# Reshaping a minibinder for a CobE/GbiG domain

The target is a CobE/GbiG C-terminal domain-containing protein from Actinopolyspora: MSDLAGVVVGLGASSGTTVAAFAEALSRLDREWPTGPVVVRAVATIDRAARSAELRAALREHSRNWVLAGTGELPLLYYPAEVLGRVSVPNPSDRVSARVGTPSVAEASCLRAAAELGDGPARLVVRKFAASGVTLAASVATGTPVVPEATVSGRGLCPLRAHRSR

The starting design is a 66-residue minibinder: SKWDETIMSEKEVEELLKRLTGSKKESLSEDEMDEKMHELSEQGNILFGPNLDGSYMVQARKGFLQ

In silico complex, binder last:
């Protein structure tokens, strides 16, 4: 099984958020990537948002615009608020988080998920923003290979990928 | 990566959750499955992620599901 790198998208939204609102926010996210096309590893959110059929429908449609890591499926990871409240957010809004007691769901969820999925600490690659009532952010694990996988025989890249033990 | 990744159906996840938590129930409600998935994820050895097609991405630390 490949140790493919990729970004984790973090998401927060209130109950009742519509498919259209999610779709608009996800389209905005695609304009925020700091480099060209990214590989998406997962979406992360708070447990109550993960139950939203509207979110799942919007992700099903929008993920057609993404290159997906791993098995080619898009997992939706979710965490209770208690877990997300313990995540250190590595940006100036840490003081805001201390005043309100909980970091952004979008930033906390993607940082937590990237740290769990990767071989090192996580960092934000898209700072949180809000669009249409949806908050989004994105992260990577810092130990993730930066060079895309290529077959040694086919594309001339990537003896850099670490081998997995089974 | 420290994880082994697999795809499971909802039924397979339900049976896995019952085994890992020792539940004797015949079936688990959606809320019970969510609760058990969160409980196990907090332990740091397994993660559950519903995929868009209704299957689950299940990631377990190497050796955890043996």
């Amino acid at each position: 099984m490949s140790d493919l790198a990729g970004v984790v998208v973090g998401l927060g939204a209130s109950s009742g958020t519509t498919v259209a609102a999610f779709a608009e926010a996800l389209s905005r996210l695609d304009r925020e990537w700091p480099t060209g096309p990214v590989v998406v590893r997962a979406v992360a959110t708070i447990d109550r948002a993960a139950r939203s059929a509207e979110l799942r429908a919007a992700l099903r449609e929008h993920s057609r615009n993404w290159v997906l890591a791993g098995t080619g499926e898009l997992p939706l990871l979710y965490y209770p608020a208690e877990v997300l409240g313990r995540v250190s957010v590595p940006n100036p809004s840490d003081r805001v988080s201390a005043r309100v007691g909980t970091p952004s769901v979008a930033e906390a969820s993607c940082l937590r998920a990237a740290a769990e999925l990767g071989d090192g600490p996580a960092r934000l690659v898209v700072r949180k923003f809000a669009a249409s009532g949806v908050t989004l952010a994105a992260s990577v694990a810092t130990g993730t290979p930066v060079v895309p996988e290529a077959t040694v025989s086919g594309r001339g890249l990537c003896p850099l990928r670490a081998h997995r033990s089974r | 990566s420290k994880w082994d990744e697999t795809i499971m159906s909802e039924k397979e996840v339900e049976e896995l959750l019952k085994r890992l938590t020792g539940s004797k129930k015949e079936s688990l409600s959606e809320d019970e499955m969510d609760e058990k998935m969160h409980e196990l994820s907090e332990q740091g050895n397994i993660l559950f992620g519903p995929n868009l097609d209704g299957s689950y991405m299940v990631q377990a630390r190497k050796g955890f599901l043996q």

The site centers on a target strand running from L76 to Y79. Around it lie arginines, including R41, R51, R56 and R60, acidic residues such as D47, E73, E116 and D119, and nonpolar ones such as L59, P75 and L117. The binder meets this surface with three strands, a loop and its second helix.

All structures and binding effects here are computed rather than measured, so they may be mistaken. Each mutant is made from, and compared with, the best design so far, called the incumbent.

## The N-terminus, the loop and the second strand

S1D, at the binder's N-terminus, underperforms in silico. The serine only grazes target D3, and with aspartate the binder has no reliable placement. Repulsion between the two acids is a possible cause.

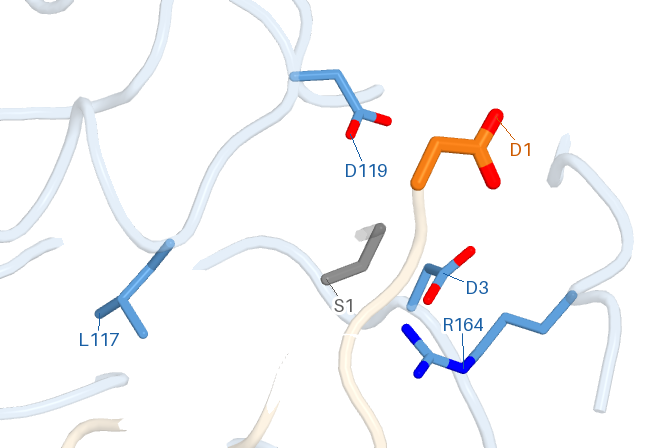
S1D overlaid on the earlier pose, with the old side chain gray, the new one orange, and target D3, L117, D119 and R164 blue. In every panel, a dashed line is a polar contact in that particular model; a bond that most other predictions lack is treated as absent in the text.

L52F, in the loop between the binder's second and third strands, is a predicted loss. Leucine nestles against target R56, L59, R60 and L74, with a backbone hydrogen bond to R60. The phenylalanine mutant cannot be placed with confidence, suggesting that a rigid ring fits this space poorly.

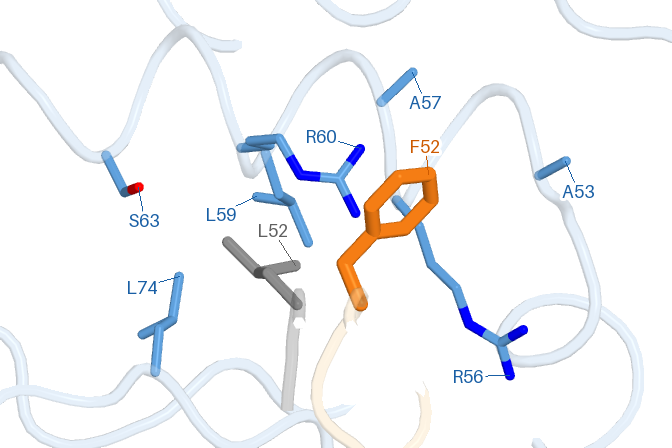
L52F overlaid on the earlier pose, among target R56, L59, R60 and L74.

In the second strand, L47Q is inferior by the score. Leucine rests against target E116, whereas glutamine leaves the complex uncertain. Even a glutamate has a nonpolar stretch of side chain, which may prefer leucine to a polar amide.

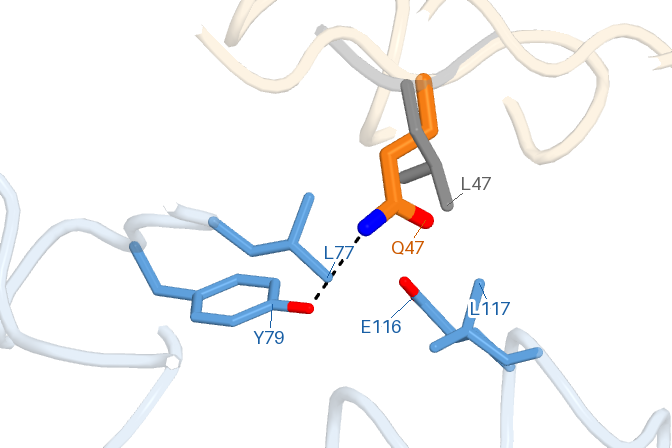
L47Q beside target L77, Y79, E116 and L117.

## The first and third strands, and the helix

S9T, in the first strand, brings a predicted gain and becomes the incumbent. Neither side chain holds a steady contact with the target, but the pose shifts: binder H38 now meets target V83, and binder M57 leaves target T71. Threonine's branched side chain generally suits strands, so the benefit may arise within the binder's own fold.

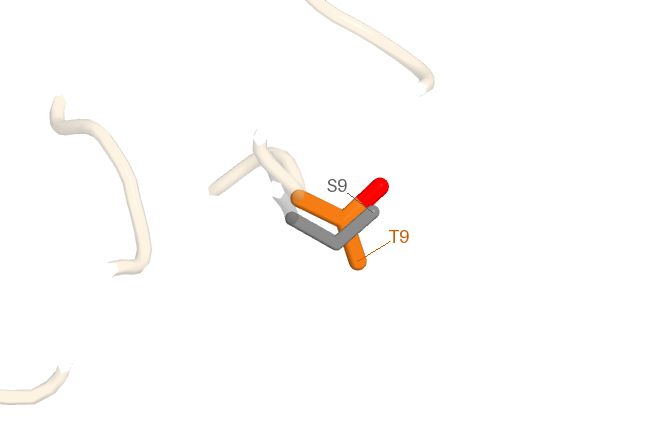
S9T, with no target residue near enough to draw.

The third-strand change R61D underperforms in silico. Arginine forms a salt bridge with target D119, and the mutant finds no convincing pose. Putting a negative charge near that target aspartate is plausibly unfavorable.

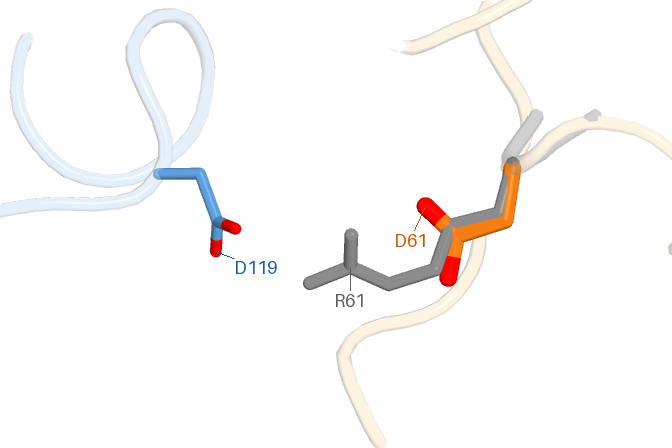
R61D overlaid on the earlier pose, near target D119.

E5D, in the first strand, is inferior by the score. Glutamate makes a salt bridge with target R41 and lies against target T71, hydrogen-bonding to its side chain and backbone. With aspartate, the binder's position is unclear. The charge is unchanged, so aspartate's shape may be a poor match for this spot.

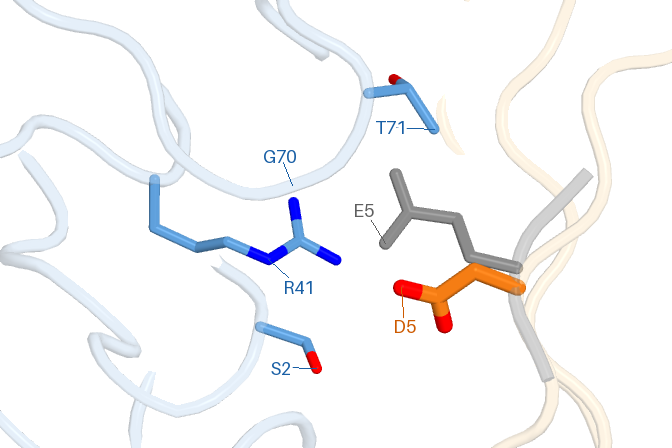
E5D with target S2, R41, G70 and T71.

S41T, in the second helix, leaves the score about level, and serine stays. It brushes target E116, while threonine makes no lasting contact. Binder H38 trades target V83 for Y78 with no evident benefit.

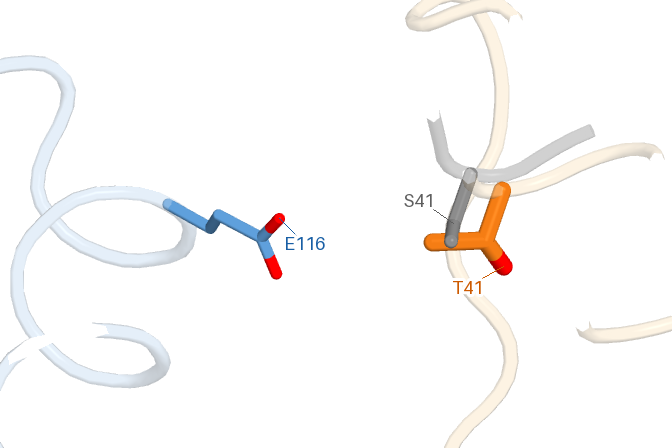
S41T near target E116.

Back in the third strand, M57Q gives a predicted loss. Methionine lies against target P75, and the glutamine mutant has no dependable pose. The two side chains are similar in length, which suggests that the proline ring favors a nonpolar partner.

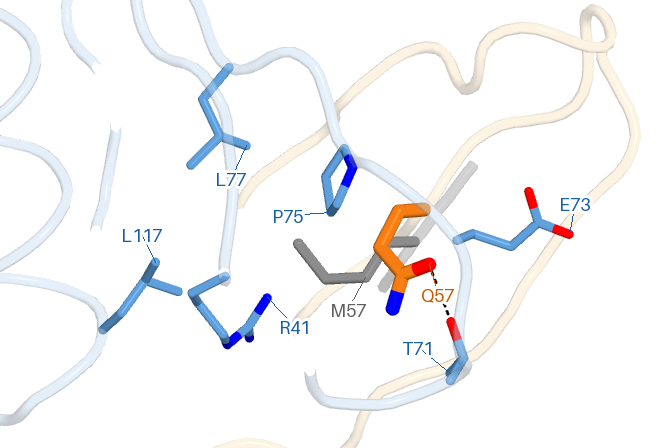
M57Q among target T71, E73, P75 and L77.

## Around the target's strand

The loop mutant L52W underperforms in silico by a wide margin. The incumbent's leucine contacts target R56, L59 and R60 and keeps its backbone hydrogen bond to R60, but tryptophan yields no trustworthy arrangement. Taken with the phenylalanine result, this suggests a space that accommodates leucine but not a bulky aromatic ring.

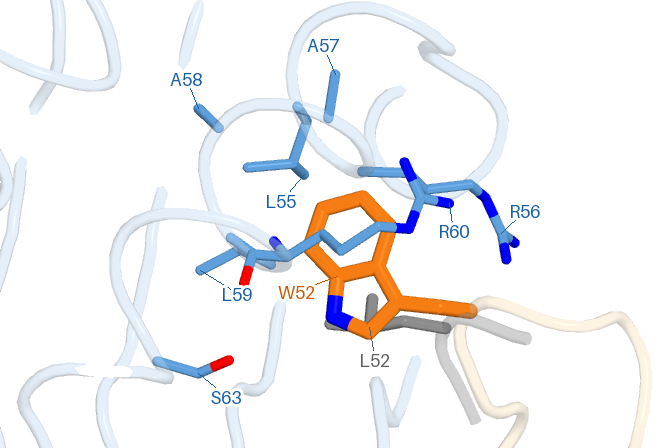
L52W overlaid on the earlier pose, beside target R56, L59, R60 and S63.

P50D, in the second strand, is far superior by the score and joins S9T in the incumbent. Proline touches target L76 and Y78 and shares a backbone-to-backbone hydrogen bond with L76. Aspartate keeps that bond and the Y78 contact, and adds packing and a salt bridge with target R56.

Elsewhere, binder W3 gains a hydrogen bond to the backbone of target L117, binder M57 regains target T71, and binder H38 moves from target V83 to Y78. The new charge pair catches the eye, but the gain may come from removing proline, which constrains a strand and lacks a backbone NH.

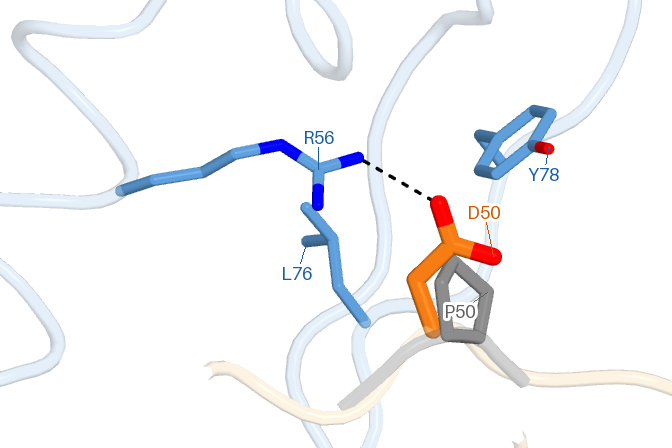
P50D with target R56, L76 and Y78.

In the third strand, Q59L produces a large predicted gain and is carried forward too. Both glutamine and leucine only skim target R41 and L117. Binder W3 adds a hydrogen bond to the backbone of target E116, binder I7 meets target E73, and binder H38 hydrogen-bonds to target D47. Meanwhile, binder D50 loses its packing against target R56 and Y78, and binder L52 leaves target L74.

The contacts at position 59 do not explain the gain. Leucine may stabilize the sheet or alter how it sits on the target.

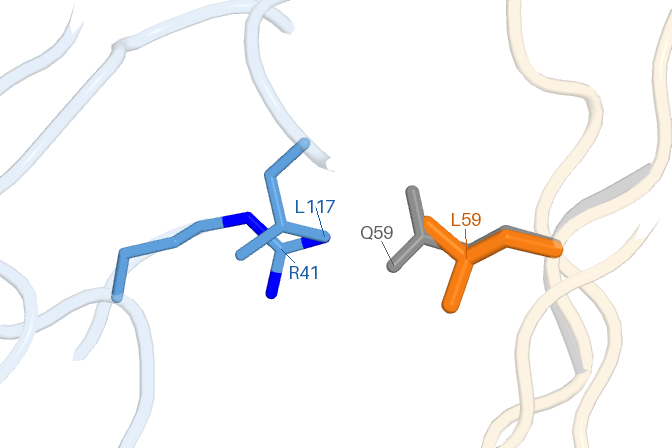
Q59L near target R41 and L117.

## The helix face and the loop

H38R, in the second helix, is inferior by the score. Histidine hydrogen-bonds to target D47 and fits against D47, Y78 and P80, of which arginine retains only P80. Binder E5 and I7 gain contacts with target T71, but packing is lost between binder D34 and target Y78, and between binder L52 and target L76. A compact ring seems to suit this spot better than a long cation.

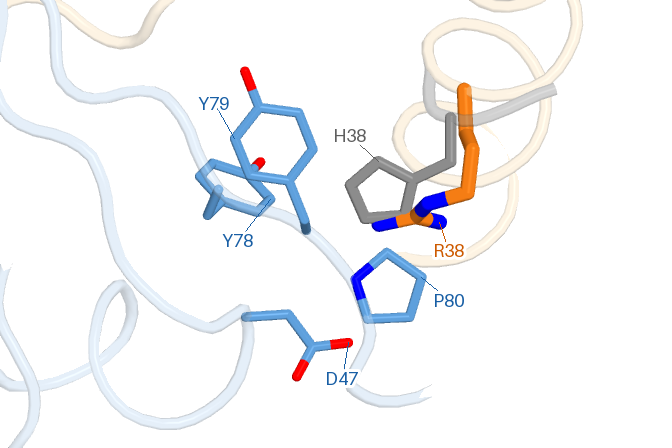
H38R with target D47, Y78, Y79 and P80.

A large predicted loss follows the loop change N51F. Asparagine sits against target E73, and with phenylalanine the pose becomes doubtful. A big nonpolar ring may be a poor neighbor for that acid, or may disfavor a turn that asparagine adopts easily.

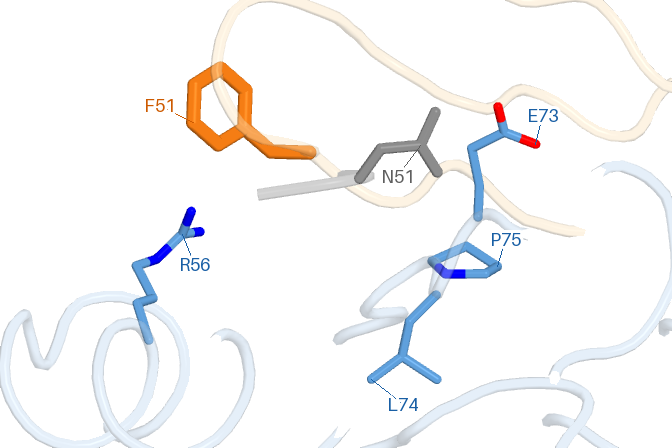
N51F overlaid on the earlier pose, by target R56, E73, L74 and P75.

On the helix, H38E heavily underperforms in silico. Glutamate keeps target P80 but gives up histidine's contacts with target D47 and Y78. Binder E5 picks up target T71, binder D50 regains target Y78, and binder L52 swaps target L76 for L74. Both replacements lose the ring's fit, and repulsion from target D47 could explain why glutamate costs more.

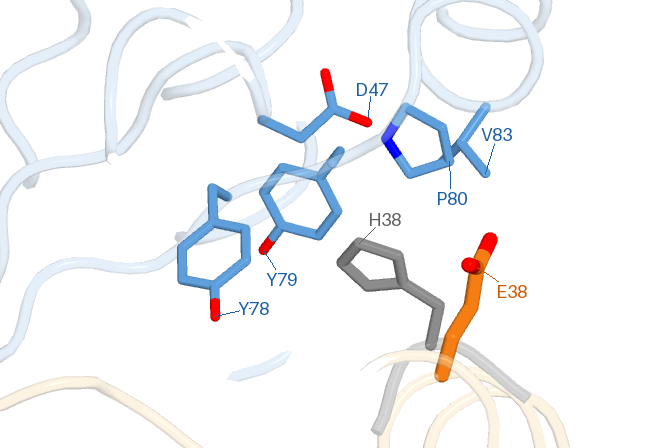
H38E with target D47, Y78, P80 and V83.

## Charged positions on the strands

E5P, in the first strand, is roughly neutral by the score and is not kept. The salt bridge with target R41 disappears, proline makes no steady contact in its place, and binder M57 loses target P75. That bridge therefore looks dispensable in this incumbent.

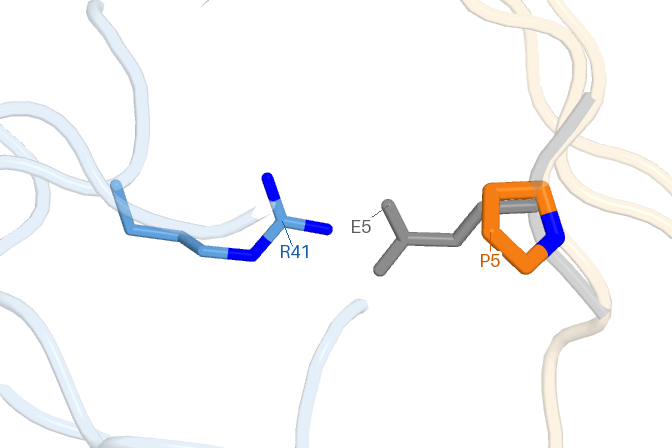
E5P near target R41.

In the second strand, D50A performs about as well as the incumbent in silico, so aspartate stays. Alanine loses the salt bridge with target R56 but preserves the backbone hydrogen bond with target L76, and binder L52 regains target L74. This supports the inference that P50D helps mainly by removing proline.

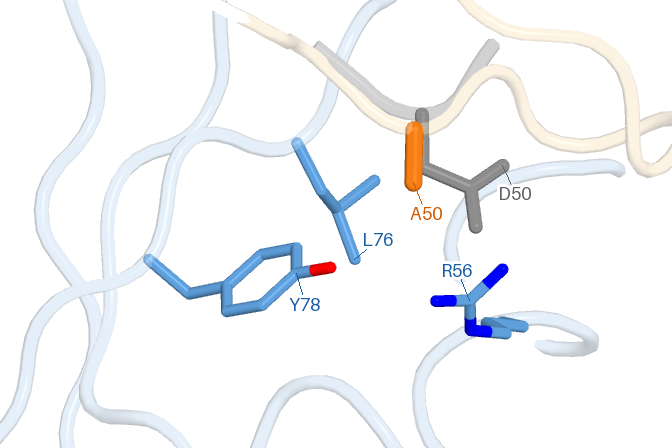
D50A with target R56, L76 and Y78.

The first-strand mutant E5W is far inferior by the score. Tryptophan exchanges the salt bridge with target R41 for packing against target T71. Since proline drops the same bridge at little cost, the ring's bulk is the likelier problem.

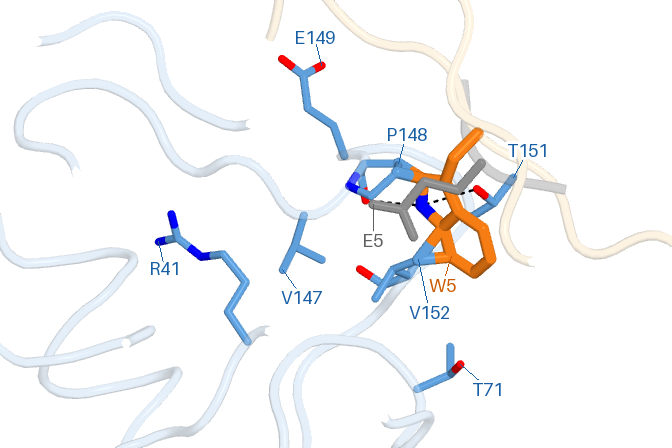
E5W among target R41, T71, P148 and V152.

R61D, now made on the incumbent carrying P50D and Q59L, is a predicted loss. Here neither arginine nor aspartate contacts the target steadily. Binder L47 gains target L117, and binder D50 settles against target R56 and Y78, but binder H38 loses target D47 and binder L52 loses target L76. With no salt bridge to break, the common cause in both R61D mutants may be negative charge near target D119, or aspartate's poor fit in a strand.

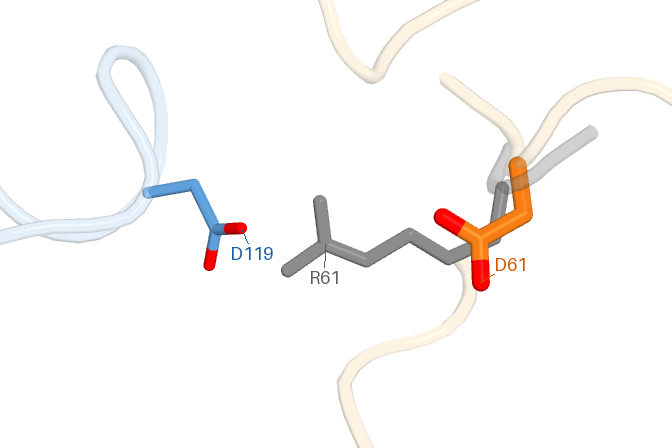
R61D near target D119.

## The whole interface

The best design carries S9T, P50D and Q59L, and far outperforms the start in silico, with a confidently predicted interface: SKWDETIMTEKEVEELLKRLTGSKKESLSEDEMDEKMHELSEQGNILFGDNLDGSYMVLARKGFLQ

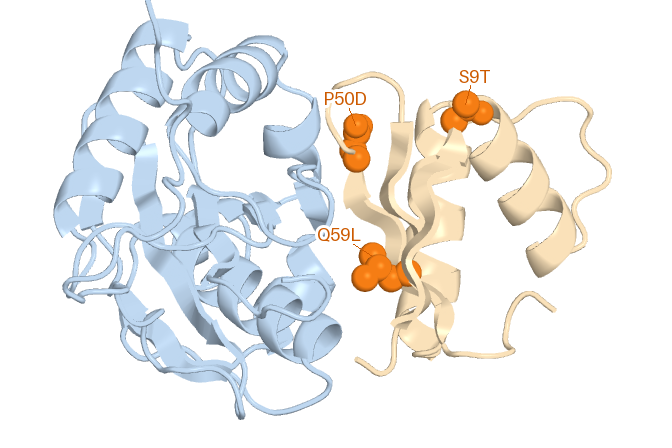
The final complex, with the target pale blue, the binder pale orange, and the side chains from S9T, P50D and Q59L as orange spheres.

The predictions favor a binder whose second strand pairs with the backbone of target L76 through position 50, where aspartate or alanine serves and proline is best avoided. Around it, they favor moderately sized nonpolar side chains: binder L47 on target E116, binder M57 on target P75, and binder L52 among target R56, L59, R60 and L76. Binder T9 and L59 appear to help indirectly.

On the helix, the preferred residue at binder position 38 is histidine, facing target D47, Y78 and P80. In the modelled complex, binder E30, D31 and D34 pair with target R51, binder E42 pairs with target R86 and R112, and binder W3 hydrogen-bonds to the target backbone at E116 and L117, though no mutant tests these positions.

The predictions disfavor bulky aromatics at binder positions 5, 51 and 52, glutamine at 47 and 57, aspartate at 1, 5 and 61, and arginine or glutamate at 38. For all the arginines on this target, side-chain fit and strand geometry seem to count for more than the salt bridges at binder positions 5 and 50.